The target is the iron transporter FeoA from Burkholderiales.

Target sequence: MNGAAAAAISLDQLPSHQWATVLDVSRPDEAEERELVLRLTEIGFVPGEVVRIVASGVPGREPLAVRLGHTTFALRRHEAALVRVLPGAAGHG

Starting binder, an 86-residue miniprotein: HNYMVKLRFTVDEETGLVEAEVTAYDENGNYATEVFKVKRGLSEKALARLLNRIGEIWDEAETPEEVAARVAEEIRKEIKKEEEAQ

In silico complex, binder last:
């Protein structure tokens, strides 16, 4: 892809009801979030997975209800922020 | 501390009942699961209200078992409210 990687965003910034494909789970410089990154990966946030935000709490748009495949996860915004996604014409489920 | 909640609703085509599955994970990977039957899944509006309750439960609960049980109870309450609104 040309500059498509520049369009990647964090999952917490994804507009509701818009599909996206997981690119990876961010590896921040700080070690404190390493266990969270591993857990997000273990529950299914891996490259190629299709996600969509289907609901959110108020105020602050948190927690986020994130659909991953046939499962919905309730995530805090800071957890979702670690997931990088590419918005686009991913399949729907 | 840092719980995650997984929700799954599966329709039994023969009975029309919905199997609800709630799993709560703690920050160490320990988890607890509640499975139960309900007459319907959650509307988007009900899911949004549930999310606000999950946020409160996350801040209060001490175990993944407590989170899963309390979220399951909230799901039952939300579905009951929607039944009465019909």
């Amino acid at each position: 892809m040309n500059g498509a990687a520049a369009a990647a965003i964090s999952l917490d910034q994804l507009p509701s009801h818009q599909w996206a494909t997981v690119l990876d789970v961010s590896r921040p410089d700080e070690a404190e979030e390493r266990e969270l990154v591993l857990r997000l990966t273990e529950i299914g946030f891996v490259p190629g997975e299709v996600v969509r935000i289907v609901a959110s709490g108020v105020p602050g748009r948190e927690p986020l209800a994130v659909r991953l495949g046939h499962t919905t996860f309730a995530l805090r915004r800071h957890e979702a922020a670690l997931v990088r996604v590419l918005p686009g014409a991913a399949g729907h489920g | 501390h840092n719980y995650m909640v997984k929700l799954r609703f599966t329709v039994d085509e023969e009975t029309g009942l919905v199997e609800a599955e709630v799993t709560a994970y703690d920050e160490n990977g320990n988890y607890a699961t509640e499975v139960f039957k309900v007459k319907r899944g959650l509307s988007e509006k009900a899911l949004a209200r549930l999310l606000n309750r999950i946020g409160e439960i996350w801040d209060e609960a001490e175990t993944p078992e407590e989170v899963a049980a309390r979220v399951a109870e909230e799901i039952r309450k939300e579905i009951k409210k929607e039944e009465e609104a019909q």

Every structure and outcome here comes from computer prediction, with nothing measured at the bench.

What does K6I+R8L do to the binder's first strand? Predicted affinity falls. K6 lies against the target's T71 and F73, while isoleucine keeps F73 and trades T71 for I43. R8 hydrogen-bonds to T71, which leucine only grazes. Both mutations loosen contact with T71, but their effects cannot be separated.

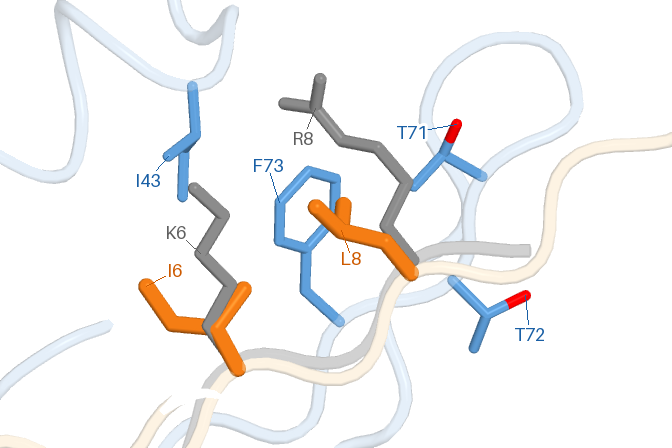
K6I+R8L near target I43, T71, T72 and F73, with the old binder overlaid on the new pose, old side chains in gray, new ones in orange and target residues in blue. Dashes in these pictures mark polar contacts in a single prediction; only those that persist from model to model count as bonds in the text.

How does W58L+I75V fare? The pair is predicted to be deleterious. W58, on the binder's first helix, spreads over target P63, A74, L75 and R76. Leucine reaches only R76, with which it also forms a backbone hydrogen bond. Binder position 75, on the second helix, has no lasting target contact before or after, though an effect on the fold remains possible.

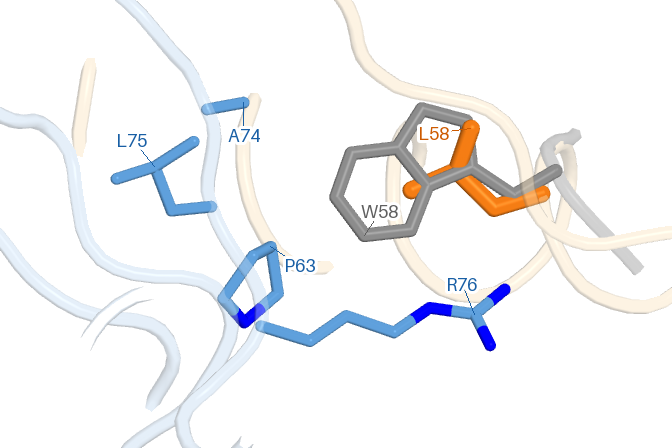
W58L beside target P63, A74, L75 and R76.

What about M4L+L51F? The modelled interface deteriorates sharply. On the first strand, position 4 keeps target R39, L40 and E79 and swaps L75 for L36. On the first helix, phenylalanine at 51 gives up target A55 and S56 and picks up L64, T72 and F73. Binder I54 gains P63, but L47 loses A55 and A65. The bulky ring may be displacing the helix, although M4L could share the blame.

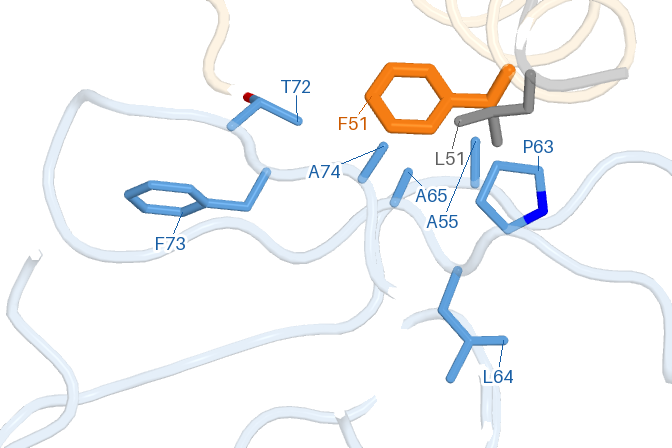
L51F among target A55, P63, L64, A65, T72, F73 and A74.

What happens with L7Q? This variant is expected to be a weaker binder. Position 7, in the first strand, forms a backbone-to-backbone hydrogen bond with target T72 with either side chain. The contacts therefore leave the drop unexplained. Perhaps leucine supports the binder's own fold better than polar glutamine does.

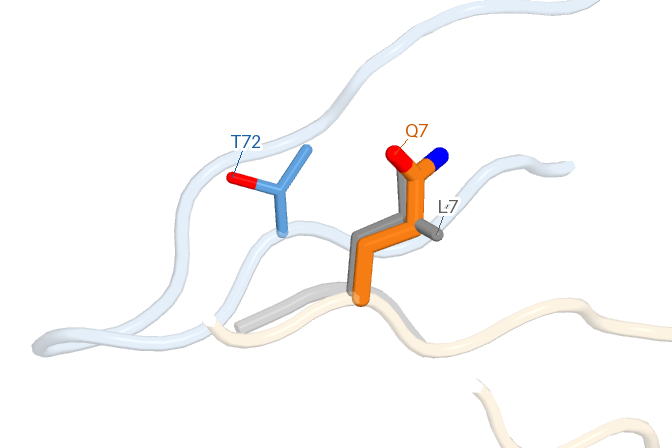
L7Q next to target T72.

Where does L51Q lead? Predicted affinity falls steeply, and the model can no longer place the binder reliably. L51 sits on a largely nonpolar patch formed by target A55, S56, P63, A65 and A74. Glutamine is similar in size, but its amide needs hydrogen-bond partners, which this surface probably supplies poorly.

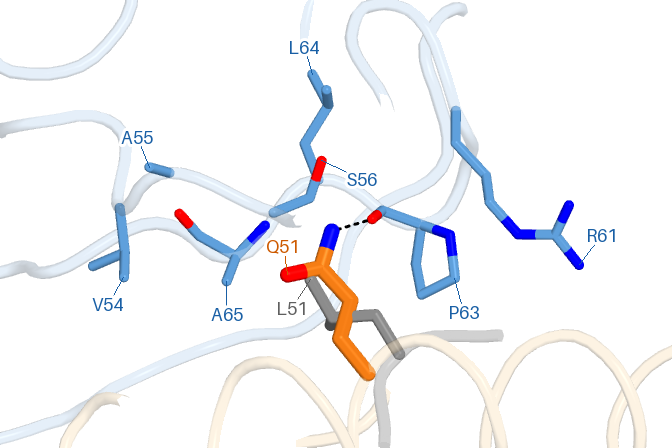
L51Q with target V54, A55, S56, R61, P63, L64 and A65.

What comes of Y25F+W58K? The combination is predicted to be strongly deleterious. On the binder's second strand, Y25 only brushes target I43, whereas phenylalanine rests against both I43 and R39. Lysine at 58 forms a salt bridge with target E79, but loses P63, A74 and L75 and brings a positive charge close to R76. That repulsion is a plausible cause, though this step does not isolate it.

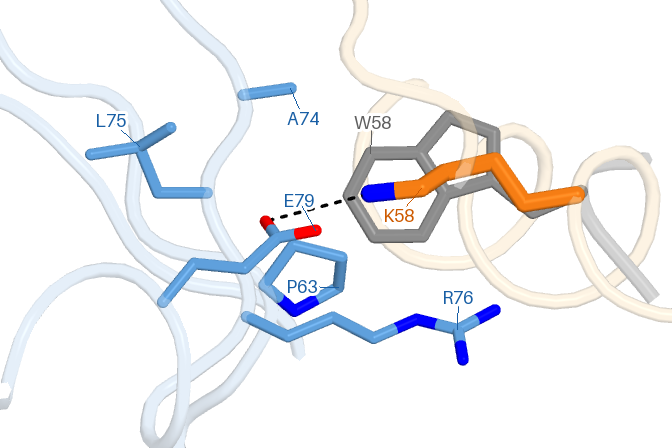
W58K near target P63, A74, L75, R76 and E79.

How does the first helix respond to G55D+W58F? The modelled interface improves, and this design becomes the running best. G55 hardly reaches target P63. Aspartate sits against it and engages R76 through a salt bridge and a backbone hydrogen bond, joining binder D59, which already pairs with that arginine.

Phenylalanine at 58 touches only R76. Like the earlier leucine, it gives up P63, A74 and L75, so those contacts are evidently dispensable in this combination. A second negative charge beside R76 is an appealing explanation for the gain, but the credit belongs to the pair, and both mutations carry forward.

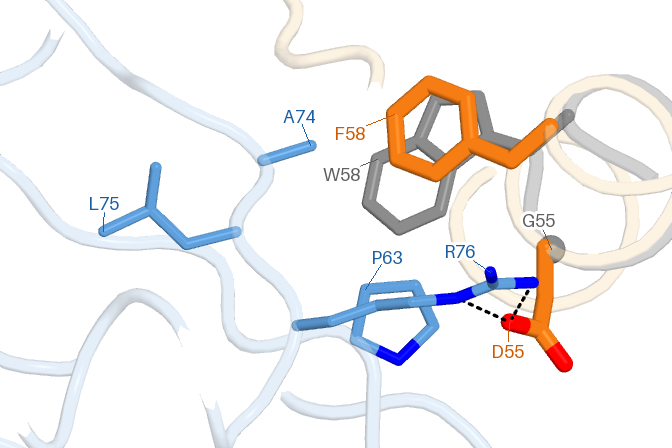
G55D+W58F beside target P63, A74, L75 and R76.

What is the effect of Y25R on this new background? A much weaker binder is expected, and its position on the target becomes uncertain. In the running best, Y25 leans on target R39 and I43. Arginine would replace an aromatic ring with a positive charge next to another arginine and a nonpolar side chain, which probably suits neither.

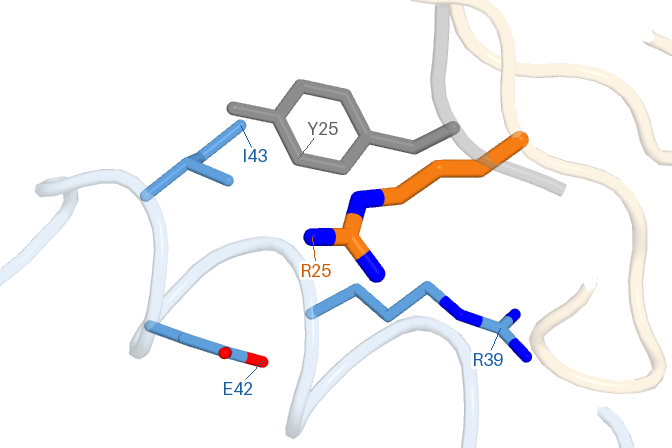
Y25R near target R39, E42 and I43.

And D59Y, on the first helix? Predicted affinity drops a long way. The salt bridge from D59 to target R76 disappears, and tyrosine finds no stable contact in its place. Elsewhere, binder E44 and D55 gain salt bridges to target R52 and R61, and I54 meets P63. However, binder M4 loses L36 and L40, and N2 loses its hydrogen bond to H78. The charge at 59 may help hold the whole binder in position.

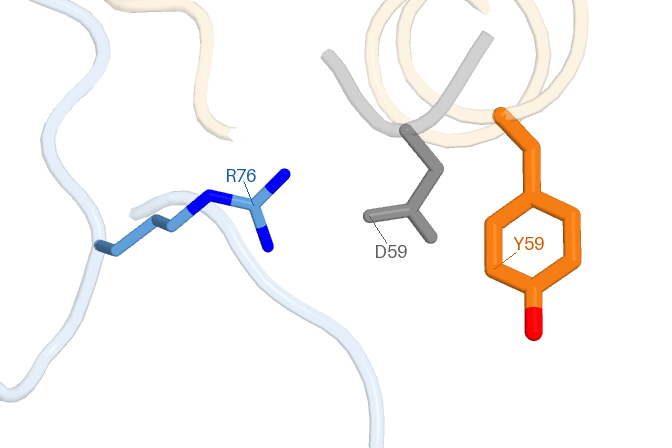
D59Y beside target R76.

How does D55L compare with the running best? It is predicted to be highly deleterious. Leucine touches target E62, P63 and R76, but the salt bridge and backbone hydrogen bond with R76 are gone. Binder M4 also loses R39 and L75, and N2 loses H78. As a single mutation, this suggests that nonpolar contact cannot replace aspartate's polar interactions here.

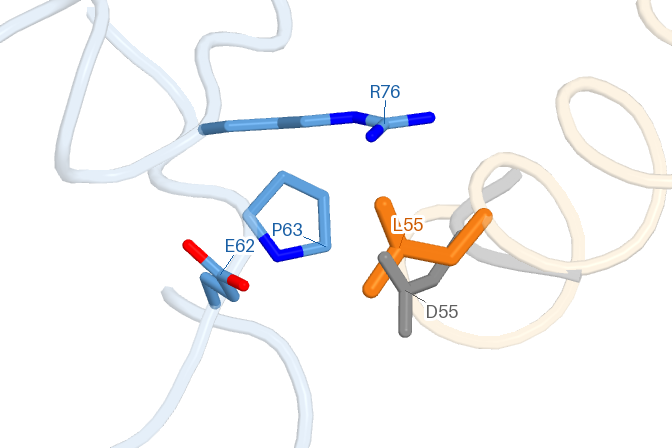
D55L with target E62, P63 and R76.

What does L7F bring to the first strand? The modelled interface deteriorates. The backbone hydrogen bond to target T72 survives, and the ring adds side-chain contact with that residue, so the contacts again offer no explanation. With both glutamine and phenylalanine doing worse, leucine's particular size and shape may matter within the binder.

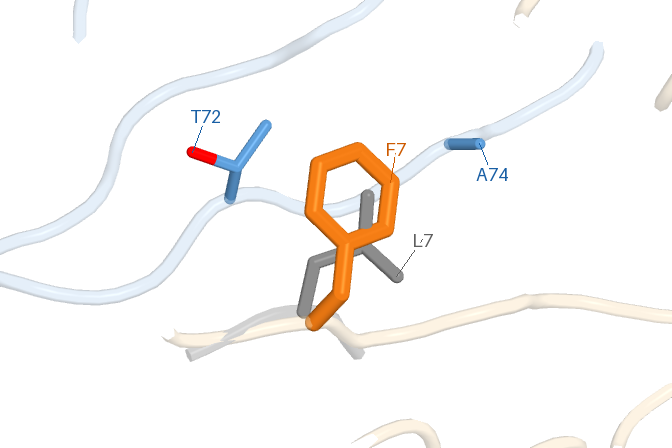
L7F near target T72 and A74.

What about its neighbor, with R8Y? This mutation is predicted to be neutral, and the running best keeps R8. The hydrogen bond to target T71 gives way to contact between the tyrosine and H70, while binder N2 loses its bond to H78. The T71 bond seems replaceable, at least when another contact takes over.

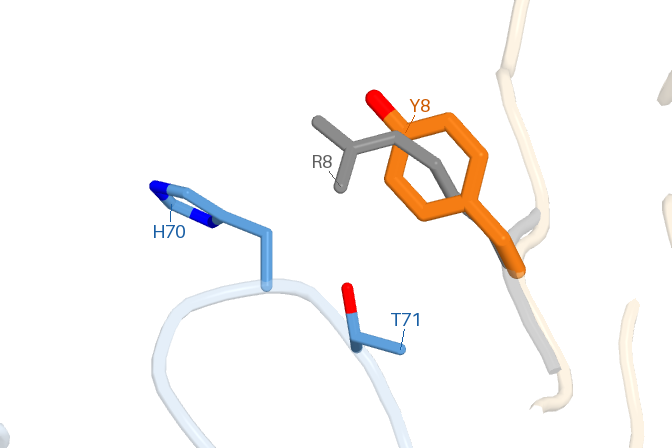
R8Y beside target H70 and T71.

How does L51Y+D55S turn out? Predicted affinity plunges, and the model settles on no trustworthy arrangement, so new contacts cannot be read. The step removes both the leucine nestled against target A55, S56, P63, L64 and A65 and the aspartate paired with R76. Either loss might suffice, since L51Q and D55L each did badly alone.

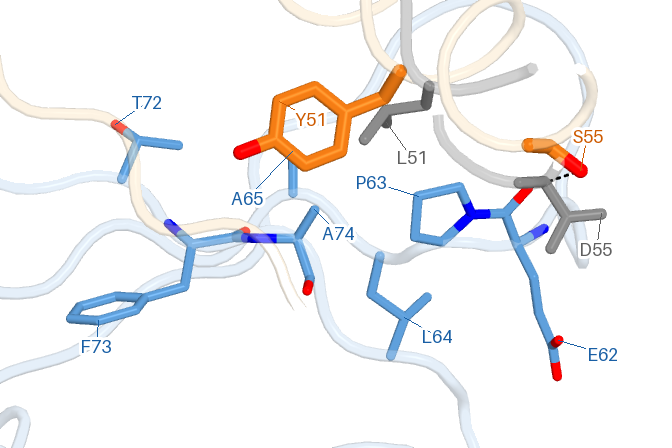
L51Y+D55S among target E62, P63, L64, A65, T72, F73 and A74.

What follows from R8A+D55E? The result is expected to be a far weaker binder. Alanine at 8 has almost no contact with target T71. Glutamate at 55 keeps P63 and the R76 salt bridge, but loses the backbone hydrogen bond and places its charge near target E62. Binder M4 also loses L36. Glutamate's extra length may invite repulsion, though R8A could contribute too.

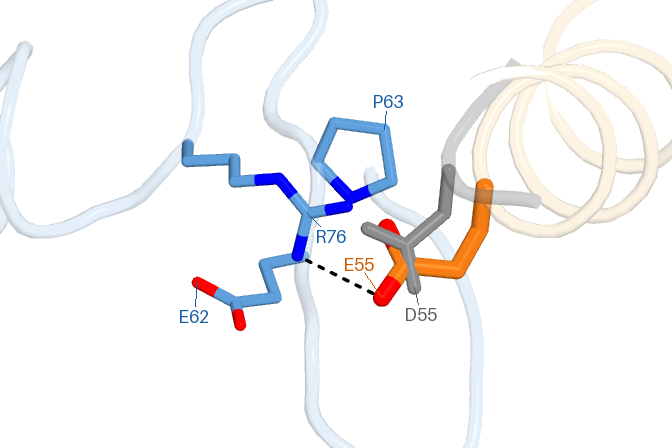
D55E near target E62, P63 and R76.

What does E27R+D59E do? The modelled interface deteriorates badly. E27, in a binder loop, sits close to the like-charged target E32, and arginine turns that encounter into a salt bridge. Glutamate at 59 still pairs with R76. These local contacts look favorable and do not explain the result. Elsewhere, binder N2 loses H78 and M4 loses E79, hinting at a shift that either mutation could cause.

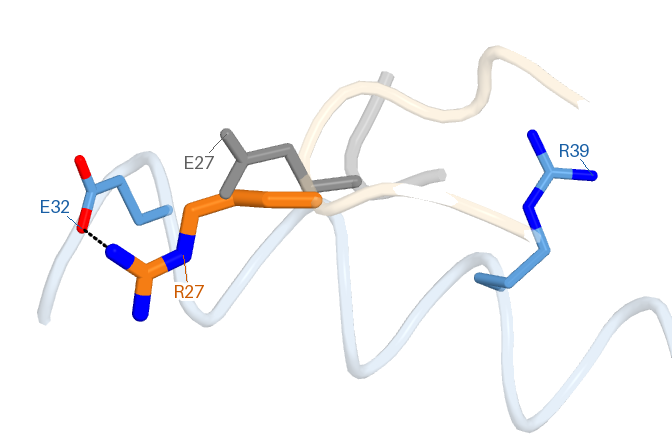
E27R with target E32 and R39.

And what of E27Y in that same loop? It is predicted to be beneficial and becomes the running best. The negative charge near target E32 is gone. Tyrosine lies against L36 and E79, makes a backbone hydrogen bond with R39, and hydrogen-bonds to H78 and E79. Binder N2 loses H78, and M4 and Y25 lose R39, yet the trade is favorable. A ring with a hydroxyl tip probably suits this mix of nonpolar and polar groups.

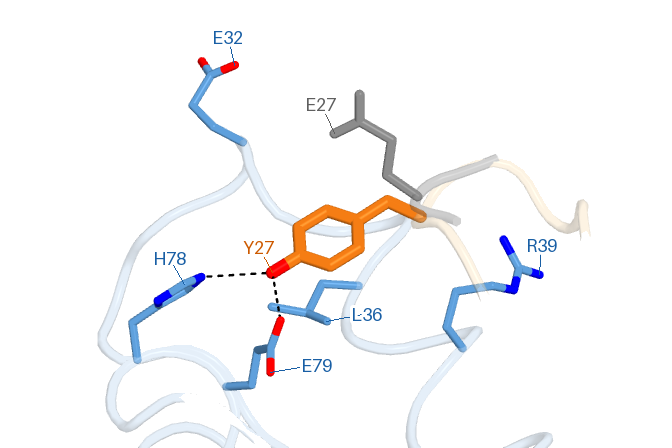
E27Y among target E32, L36, R39, H78 and E79.

The best design overall carries E27Y+G55D+W58F. Its interface is modelled with confidence, and its predicted affinity is far above that of the starting binder.

Final sequence: HNYMVKLRFTVDEETGLVEAEVTAYDYNGNYATEVFKVKRGLSEKALARLLNRIDEIFDEAETPEEVAARVAEEIRKEIKKEEEAQ

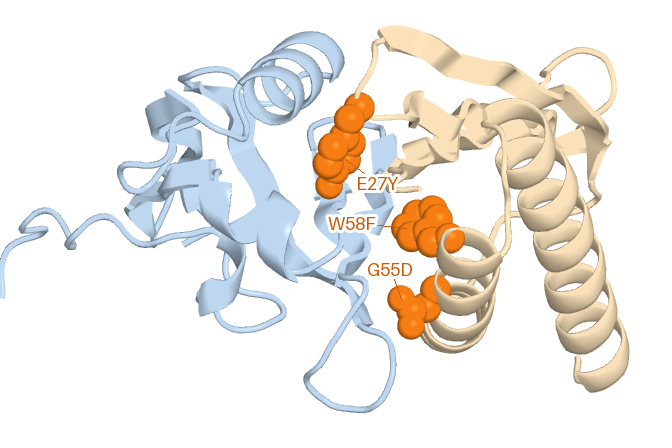
The whole final complex, with the target in pale blue, the binder in pale orange and the side chains that differ from the start as orange spheres.

So what does FeoA want from a binder? The predictions favor a strand whose V5 and L7 pair backbones with target A74 and T72, with leucine preferred at 7. Along that strand, M4 covers target L36, L40, I43, L75 and E79, and K6 rests on T71 and F73. Position 8 accepts arginine or tyrosine.

On the first helix, they favor compact nonpolar side chains, with L47 and especially L51 on the patch around target A55 and A65, and I54 on A74. Nearby, N52 hydrogen-bonds to the backbone of target V58. Target R76 is best met by aspartates at binder positions 55 and 59, with phenylalanine at 58 alongside. Facing the target's helices, the favored residues are tyrosines, at 25 against I43 and at 27 reaching L36, H78 and E79.

The predictions argue against glutamine at 51, arginine at 25, and exchanging either aspartate for a bulky uncharged residue. Aromatic rings at 51, leucine or lysine at 58, and glutamate at 55 or 59 also warrant caution, though each was tried only alongside another mutation.